The target is the bifunctional inhibitor/plant lipid transfer protein/seed storage helical domain-containing protein of Oryza brachyantha.

Target sequence: MIGECKKYEGWPAEPKVEPSEACCAVWQRANIPCLCAGVTEEKEKVWCMEKVVYVAKFCKKPLQPGYQCGSYTVPPVLGQ

Starting antibody Fv, each chain numbered sequentially: VH: QVQLQQSGPELVRPGVSVKISCKGSGYTFTSYRMHWVKQSHAESLEWIGVIYPRRGVANYNQKFKDKATMTVDISSSTAYLELARLTSEDSAIYYCARESIDINGLDYWGQGTLVTVSS VL: DIVMTQTPKFLLVSAGDKVTITCKASQSIDYLLTWYQQKPGQSPKLLIYYASNRYTGVPDRFTGSGYGTDFTFTISTVQAEDLAVYFCQQDSYFSATFGGGTKVEIK

In silico complex, binder last:
């Protein structure tokens, strides 16, 4: 989704890799509605959205559970 | 069961250092950030900092940058807080607390370690 | 640094009363606000995350709301076991900050 974060967002879904400070700095400044508008079912074949959700949480700008990020719905917190 | 077990109370003289331990069990230690929190009295929680166990990288509250040093030993699943050049203002209960990134919150806390600096 | 201003400092209430506690952040923290309860002699316990979501096992009488800088925590019908100090916390990429606490006593 963002150039500095691309290496953390690819398939396969595992392993999740902790993003760099450079990725988190860019993620912190990101316009989430704008980025999410680019998420389509086709783009989900390229961007592993489970990893994007992980990067967002790690970088302290999470995609809220239930948020509709384009074609992708952010899952609930485990145990709900 | 997730548990954070802290070392016992410390009674120390001014000017010395103390090192507090926090052993995590019942979870994957390197998957969760560890925070340290100071409680001087019932209505006062102060954030000292956070350490990322996988890389050992720490981020400190500026107030504590010259006072506190946070480290981890991954092999023993233990986090440490060292407090330098103690004064009476350092007398407090010190907590370790685990952060869940899923909820952005401190979901499990240690029992606290009382540090008393006698004059 | 983000300053968290928590009010009131102290509440003396009767069982069944509604308790309202507020936290104000010195700059926007979106919804990244957590509420904790600390009963006498105990460690803090997480009650509310993401400003409004109850943590597992937290009774329905505890609620939170807010976005940006102004946040509210409510106990709809306070019970004797709710005697505690309550704290808000912001936890951002750069720092974490606690509010000054609210001691709730039941008469």
């Amino acid at each position: 989704m963002i150039g500095e974060c691309k290496k953390y967002e690819g398939w396969p879904a595992e392993p999740k890799v902790e993003p760099s400070e450079a990725c988190c700095a860019v993620w912190q400044r990101a316009n989430i509605p704008c980025l999410c508008a680019g998420v389509t079912e086709e783009k989900e074949k390229v961007w592993c959205m489970e990893k994007v959700v992980y990067v967002a949480k790690f970088c302290k700008k999470p995609l809220q559970p239930g948020y509709q990020c384009g074609s992708y719905t952010v899952p609930p917190v485990l145990g709900q | 069961q997730v548990q954070l077990q802290q070392s016992g109370p410390e009674l120390v003289r001014p000017g010395v250092s103390v090192k507090i331990s926090c052993k995590g069990s019942g979870y994957t230690f390197t998957s969760y950030r560890m925070h340290w929190v100071k409680q001087s009295h019932a209505e006062s929680l102060e954030w000292i900092g956070v350490i990322y166990p996988r890389r050992g990288v720490a981020n400190y509250n500026q107030k504590f940058k010259d006072k506190a040093t946070m480290t981890v030993d991954i092999s023993s699943s233990t986090a440490y807080l060292e407090l330098a050049r103690l004064t009476s203002e350092d007398s407090a209960i010190y907590y370790c607390a685990r952060e869940s990134i899923d909820i952005n919150g401190l979901d499990y806390w240690g029992q606290g370690t009382l540090v008393t600096v006698s004059s | 640094d983000i300053v968290m201003t928590q009010t009131p400092k102290f509440l003396l209430v009767s069982a069944g009363d509604k308790v309202t506690i507020t936290c104000k952040a010195s700059q926007s923290i979106d919804y990244l606000l957590t509420w904790y309860q600390q009963k006498p002699g105990q460690s803090p316990k997480l009650l509310i995350y993401y400003a409004s979501n109850r943590y597992t096992g937290v009774p329905d009488r505890f609620t939170g709301s807010g976005y940006g800088t102004d946040f509210t925590f409510t106990i709809s019908t306070v019970q004797a076991e709710d005697l505690a100090v309550y704290f808000c916390q912001q936890d951002s990429y750069f720092s974490a900050t606690f509010g000054g606490g609210t001691k709730v006593e039941i008469k």

Every structure and binding outcome here is predicted from a modeled interface rather than measured.

## Step 1: VH 33, VL 31 and 32

Q: Do VH p.Arg33Gly with VL p.Tyr31Ser and p.Leu32Asn affect binding?

A: They seem to: predicted binding weakens sharply. VH Arg33 ordinarily packs against target Phe58 and hydrogen-bonds to its backbone, while VL Tyr31 and Leu32 cover target Pro62. The replacements probably strip both patches, though the variant cannot be placed reliably.

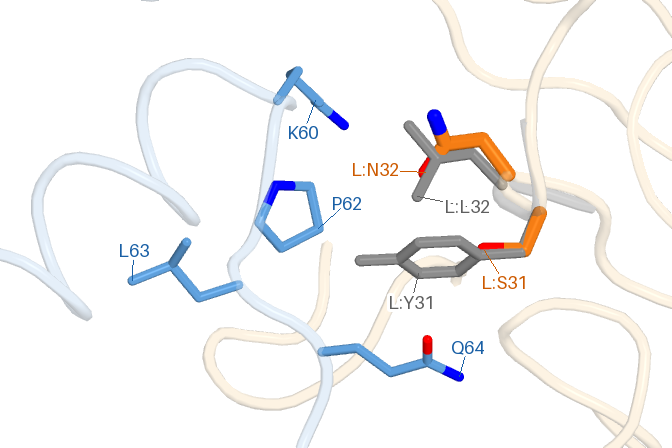
VL p.Tyr31Ser and p.Leu32Asn, overlaid on the earlier pose near target Pro62 and Gln64, with old side chains gray, new ones orange and target residues blue. Throughout, dashed lines are the polar contacts of just the one model drawn; the description keeps to bonds found in a majority of the models.

## Step 2: VH 102, VL 49 and 92

Q: Is binding worse after VH p.Asp102Phe with VL p.Tyr49Trp and p.Ser92Arg?

A: Yes, it is predicted to be worse. Phenylalanine cannot keep VH Asp102's salt bridge to target Lys57, tryptophan adds bulk by target Val77, and arginine brings positive charge near target Lys60. With the pose uncertain, any could be responsible.

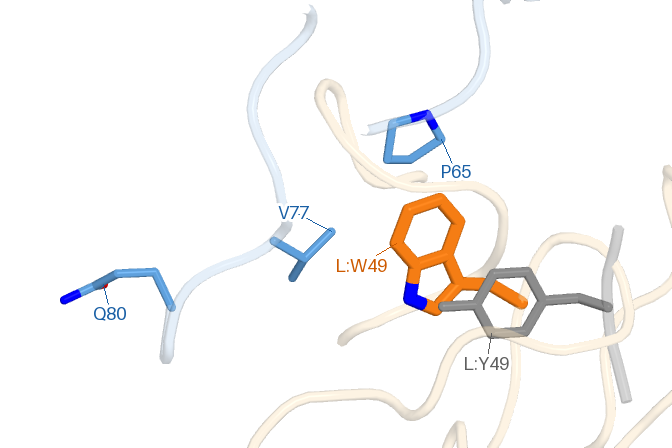
VL p.Tyr49Trp near target Pro65, Val77 and Gln80.

## Step 3: VH 33, VL 92

Q: True or false: with VH p.Arg33Tyr and VL p.Ser92Gly, binding stays about the same?

A: False; it is predicted to be far worse. No dependable pose emerges. VL Ser92 only grazes target Lys60, so suspicion falls on losing VH Arg33's hold on target Phe58.

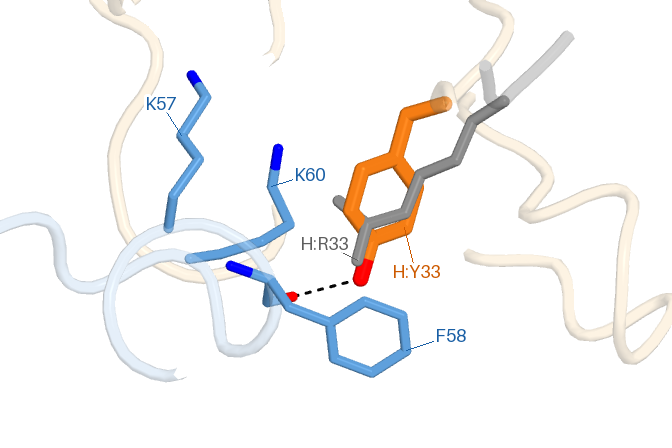
VH p.Arg33Tyr near target Lys57, Phe58 and Lys60.

## Step 4: VH 55, 99 and 101

Q: For tighter binding, is VH p.Arg55Ala, p.Glu99Arg and p.Ile101Leu a combination worth making?

A: No, it is expected to bind far worse. VH Glu99 pairs with target Lys60, which arginine should repel. Leucine also reshapes the side chain resting on target Tyr54, Lys57 and Phe58. The new contacts remain unresolved.

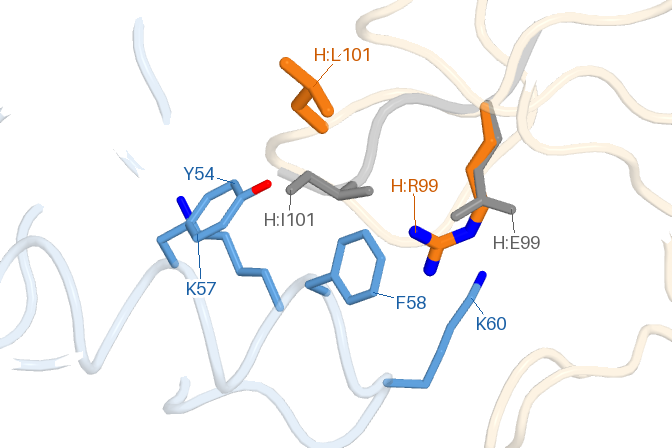
VH p.Ile101Leu and p.Glu99Arg, overlaid on the earlier pose near target Tyr54, Phe58 and Lys60.

## Step 5: VH 55, VL 93

Q: Would VH p.Arg55Phe with VL p.Tyr93Ile impair recognition?

A: Yes, severely, by prediction. VH Arg55 only brushes the target, whereas VL Tyr93 lies against target Cys24, Gln28, Cys59 and Lys60. Isoleucine may cover that surface poorly, but there is no reliable pose to check.

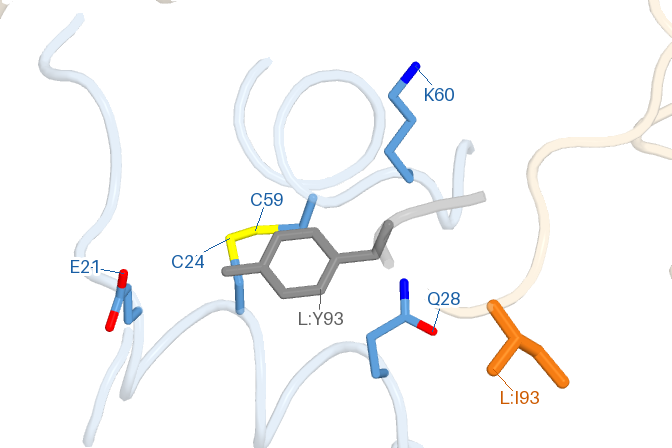
VL p.Tyr93Ile, overlaid on the earlier pose near target Cys24, Gln28 and Cys59.

## Step 6: VH 99, VL 49 and 93

Q: Do VH p.Glu99Asp with VL p.Tyr49His and p.Tyr93Ile affect binding?

A: Apparently: predicted binding falls steeply. The pose is again uncertain. Aspartate keeps the charge but may fall short of target Lys60, and histidine offers target Val77 a smaller ring. Isoleucine at VL 93 recurs, though never alone.

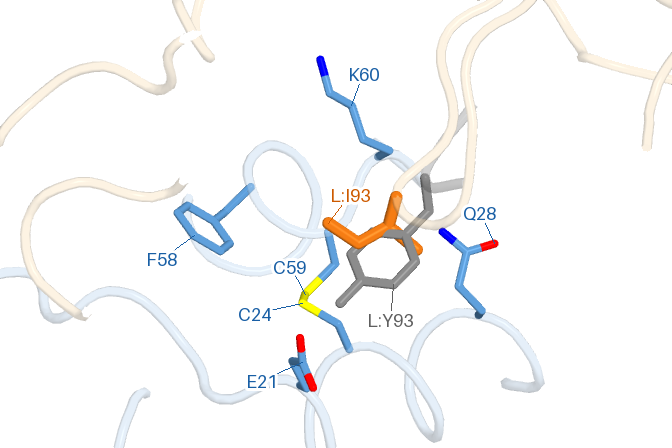
VL p.Tyr93Ile near target Glu21, Cys24, Gln28 and Lys60.

## Step 7: VL 49, 50 and 91

Q: Is binding worse after VL p.Tyr49Leu, p.Tyr50Leu and p.Asp91Ser?

A: Yes, far worse in the prediction. The tyrosines pack on target Val77, Pro62 and Pro65, and VL Asp91 pairs with target Lys60. Prolines stack well on aromatic rings, so losing rings and charge together may explain why no convincing pose forms.

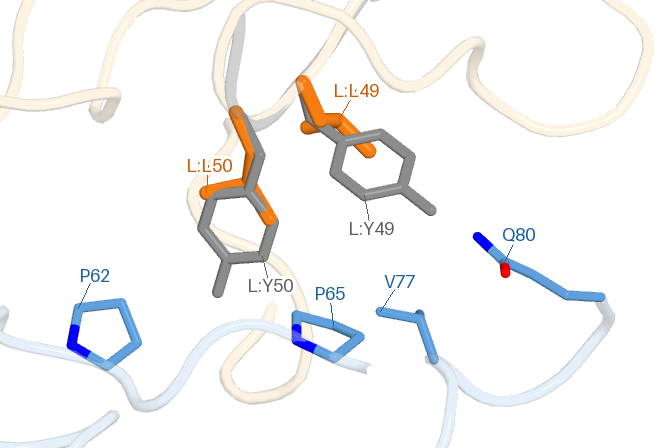
VL p.Tyr50Leu and p.Tyr49Leu, overlaid on the earlier pose near target Pro62, Pro65 and Val77.

## Step 8: VL 53, 92 and 94

Q: True or false: VL p.Asn53Tyr, p.Ser92Gly and p.Phe94Arg leave binding about equal?

A: False; the variant is predicted to bind better. Two previously idle positions engage: VL Tyr53 packs on target Pro65, and VL Arg94 forms a salt bridge with target Glu21. VH Tyr52 and Arg55 also gain hydrogen bonds to target Glu18. VL Gly92 is tolerated here, which points further toward the VH substitution in step 3. This variant becomes the current lead.

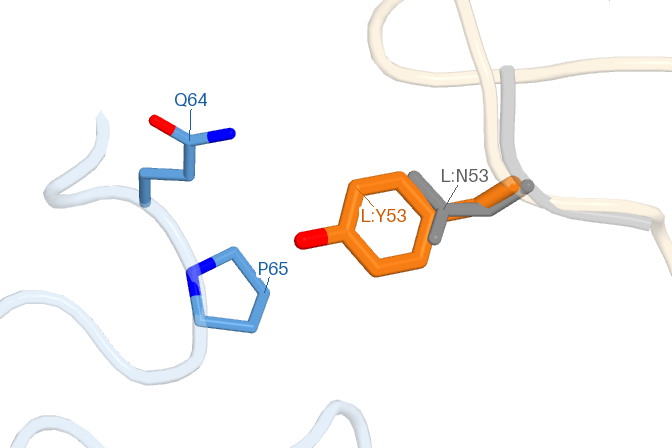
VL p.Asn53Tyr near target Gln64 and Pro65.

## Step 9: VH 57 and 100, VL 31

Q: Are VH p.Val57Ser and p.Ser100Asn with VL p.Tyr31Phe worth adding for tighter binding?

A: Likely yes; predicted binding improves. VL Phe31 gives up tyrosine's hydrogen bonds to the target backbone but packs on target Pro62 as well as Gln64, suggesting the ring matters more than the hydroxyl. VL Tyr49 and Tyr50 gain packing on target Val77, although VL Arg94 loses its salt bridge. Neither new VH residue makes steady contact. All three substitutions join the current lead.

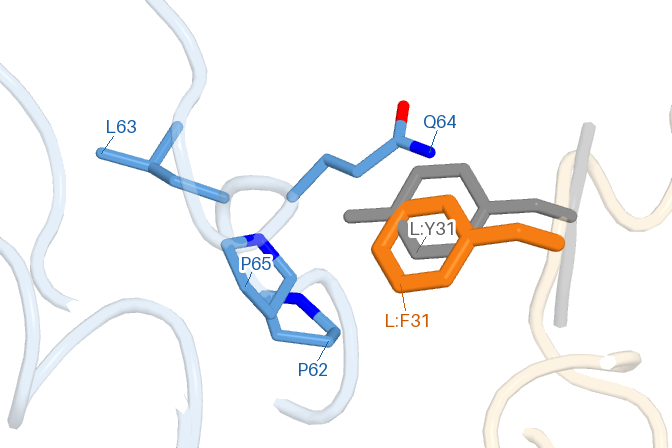
VL p.Tyr31Phe near target Pro62 and Gln64.

## Step 10: VH 55 and 104, VL 93

Q: Would VH p.Arg55Lys and p.Asn104Arg with VL p.Tyr93Asp impair recognition?

A: Yes, a large loss is predicted. VH Lys55 keeps a hydrogen bond to target Pro19's backbone but releases target Glu18 and Phe58. VH Arg104 puts positive charge beside target Lys60, where asparagine was a neutral partner. VL Asp93 loses the packing on target Cys24.

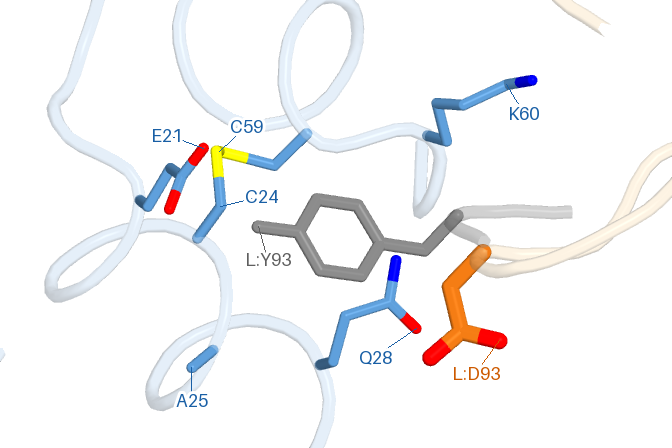
VL p.Tyr93Asp near target Cys24 and Gln28.

## Step 11: VH 101, VL 31 and 92

Q: Do VH p.Ile101Val with VL p.Phe31Asn and p.Gly92Asn affect binding?

A: They seem to: predicted binding drops greatly. The shorter VH Val101 no longer reaches target Tyr54. VL Asn31 hydrogen-bonds to target Gln64 but abandons the packing there and on target Pro62. Lost nonpolar contact is a plausible cause.

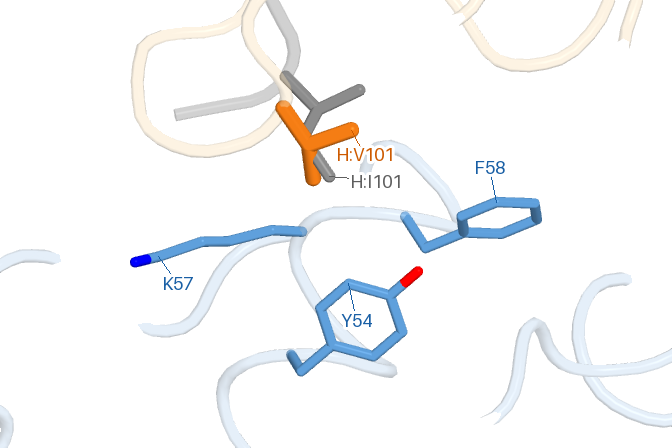
VH p.Ile101Val near target Tyr54, Lys57 and Phe58.

## Step 12: VL 30 and 53

Q: Is binding worse after VL p.Asp30Ser and p.Tyr53Asn?

A: No, it is predicted to be better. The contacts do not explain why: VL 30 has no steady partner before or after, and restoring VL Asn53 gives up packing on target Pro65. That contact appears dispensable. Both substitutions enter the current lead.

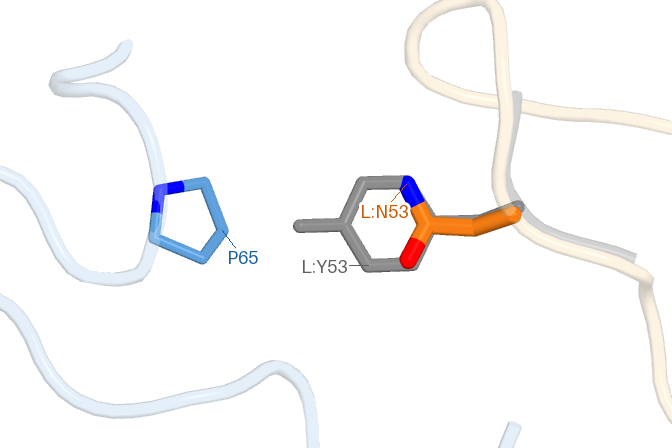
VL p.Tyr53Asn near target Pro65.

## Step 13: VH 52, VL 50 and 91

Q: True or false: VH p.Tyr52Lys with VL p.Tyr50Arg and p.Asp91Ser binds about as well as the current lead?

A: False; it is expected to bind far worse. The pose is unresolved, but the substitutions remove a ring on target Glu18 and Phe58, another on target Pro62, Pro65 and Val77, and a salt bridge to target Lys60.

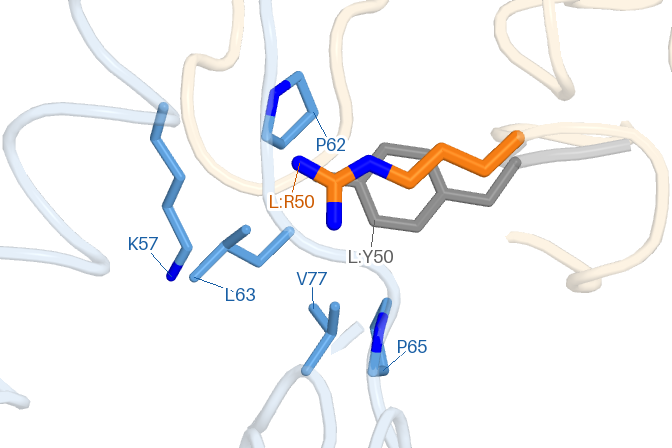
VL p.Tyr50Arg, overlaid on the earlier pose near target Pro62, Pro65 and Val77.

## Step 14: VH 52, VL 91 and 93

Q: For tighter binding, is VH p.Tyr52Lys with VL p.Asp91Asn and p.Tyr93Leu worth making?

A: No, predicted binding is worse. VH Lys52 loses target Glu18 despite their opposite charges. Neutral VL Asn91 forfeits the salt bridge to target Lys60. VL Leu93 still packs on target Cys24 and Gln28 but lacks tyrosine's hydrogen bond to target Glu21.

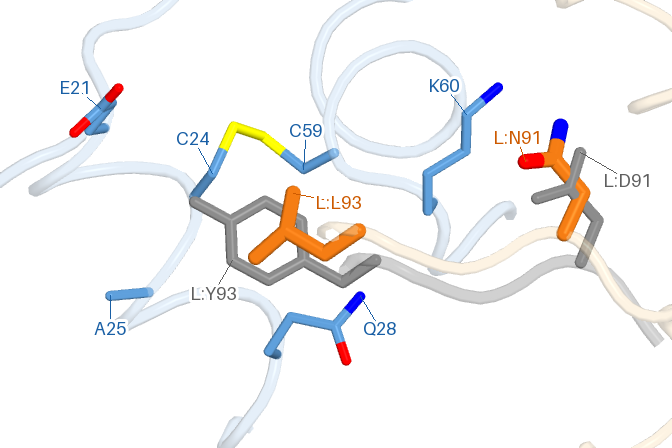
VL p.Tyr93Leu and p.Asp91Asn near target Glu21, Cys24, Gln28 and Lys60.

## Step 15: VH 52 and 101, VL 49

Q: Would VH p.Tyr52His and p.Ile101Ser with VL p.Tyr49Pro impair recognition?

A: Yes, the prediction is weaker recognition. VH His52 keeps the hydrogen bond to target Glu18 but not the packing. VH Ser101 loses target Tyr54 and Phe58, and VL Pro49 leaves target Val77 and Gln80. Each substitution gives up close-fitting surface.

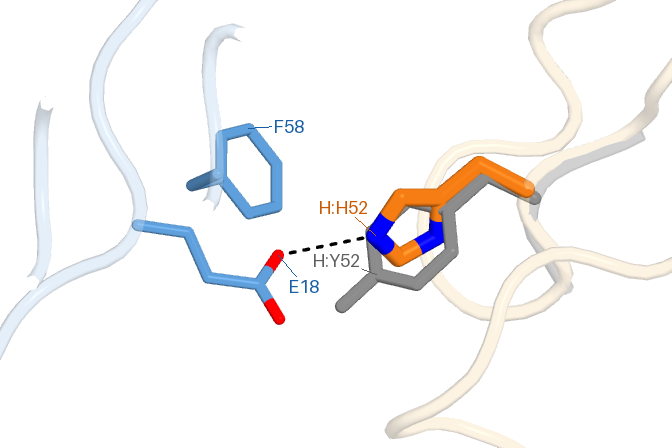
VH p.Tyr52His near target Glu18 and Phe58.

## Step 16: VH 33 and 100, VL 93

Q: Do VH p.Arg33Lys and p.Asn100Asp with VL p.Tyr93Phe affect binding?

A: Apparently so: predicted binding weakens markedly. VH Lys33 preserves arginine's contacts, and VH 100 loses only a glancing one. VL Phe93, lacking a hydroxyl, cannot hydrogen-bond to target Glu21, while VH Tyr52 slips off target Glu18. Those losses may contribute, though the drop is large for such modest changes.

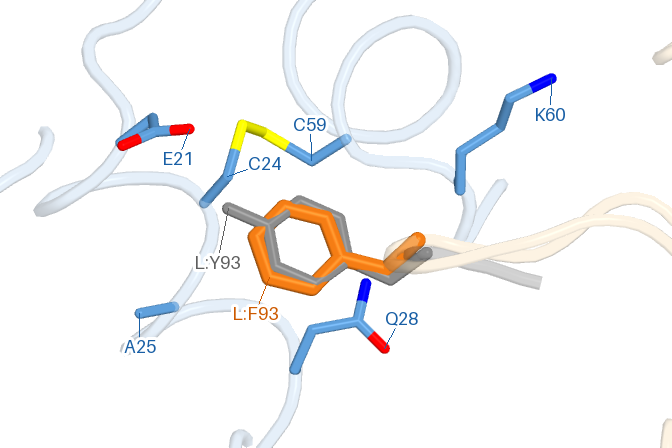
VL p.Tyr93Phe near target Glu21, Cys24, Ala25 and Gln28.

## Step 17: VH 100 and 104, VL 93

Q: Is binding worse after VH p.Asn100Ser and p.Asn104Tyr with VL p.Tyr93Lys?

A: Yes, much worse by prediction. VH Asn104 hydrogen-bonds to target Lys60, and tyrosine may crowd that spot. Lysine at VL 93 swaps a ring for positive charge near the same residue. Without a trustworthy pose, both explanations are tentative.

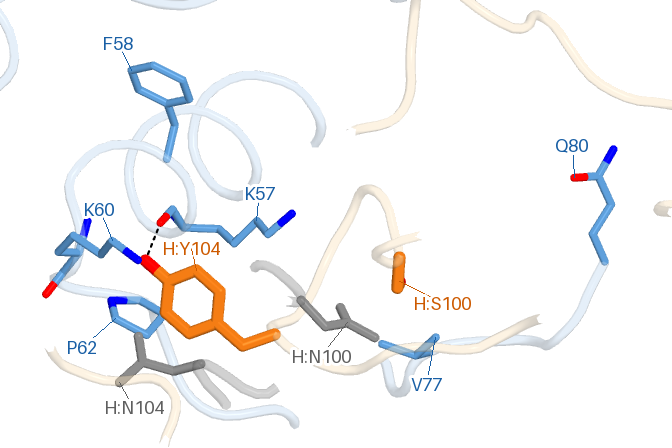
VH p.Asn104Tyr and p.Asn100Ser near target Lys60, Pro62 and Gln80.

## Step 18: VH 55, VL 31 and 50

Q: True or false: VH p.Arg55Lys with VL p.Phe31Glu and p.Tyr50Arg leaves binding about equal?

A: False; predicted binding is far worse. VH Lys55 again releases target Glu18 and Phe58, and VH Tyr52 and Arg54 loosen from target Glu18 too. VL Glu31 trades packing for a hydrogen bond to target Gln64, while VL Arg50 merely skims the target's prolines. Charged side chains seem poor replacements for these rings.

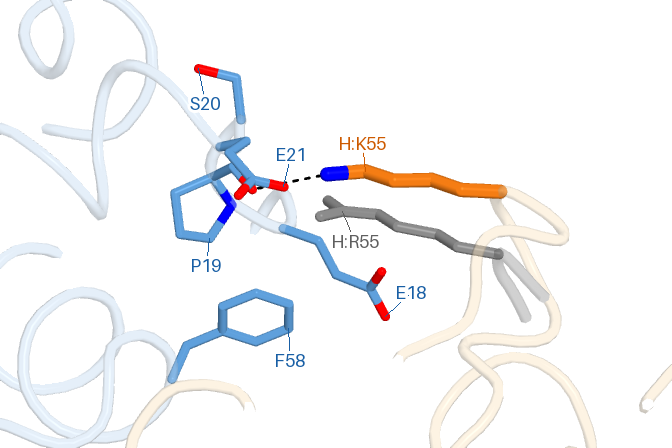
VH p.Arg55Lys near target Glu18, Pro19 and Phe58.

## What the target wants

The best design is the one from step 12, predicted to bind far better than the start and with a confidently modeled interface. It carries VH p.Val57Ser and p.Ser100Asn, and VL p.Asp30Ser, p.Tyr31Phe, p.Ser92Gly and p.Phe94Arg.

Final sequence: VH: QVQLQQSGPELVRPGVSVKISCKGSGYTFTSYRMHWVKQSHAESLEWIGVIYPRRGSANYNQKFKDKATMTVDISSSTAYLELARLTSEDSAIYYCARENIDINGLDYWGQGTLVTVSS VL: DIVMTQTPKFLLVSAGDKVTITCKASQSISFLLTWYQQKPGQSPKLLIYYASNRYTGVPDRFTGSGYGTDFTFTISTVQAEDLAVYFCQQDGYRSATFGGGTKVEIK

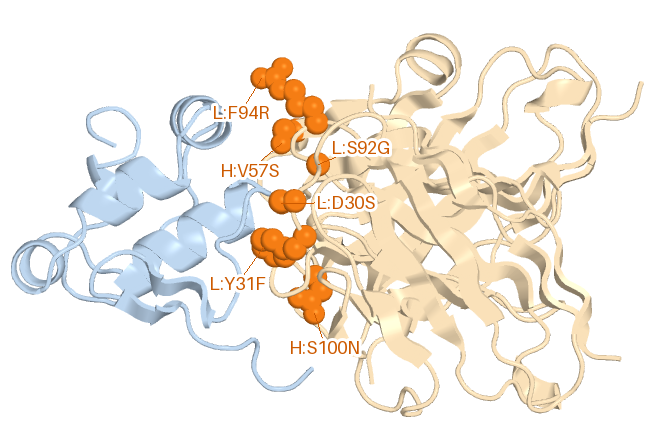
The final complex, with the target pale blue, the binder pale orange and side chains that differ from the start as orange spheres.

Substitutions always come in groups here, so individual roles are inferred. The predictions favor acidic partners for the target's lysines: VH Glu99 and VL Asp91, supported by neutral VH Asn104, for Lys60, and VH Asp102 for Lys57. Around target Phe58 they favor VH Arg33 and the full reach of VH Ile101, with VH Tyr52, Arg54 and Arg55 holding target Glu18.

They also favor aromatic rings at VL 31, 49 and 50 over target Pro62, Pro65 and Val77, and tyrosine at VL 93, which both packs on target Cys24 and Gln28 and hydrogen-bonds to target Glu21. They argue against adding positive charge near target Lys60, shrinking VH Ile101, or trading these rings for aliphatic or charged side chains. Predicted gains come from changing peripheral positions while keeping this core chemistry intact.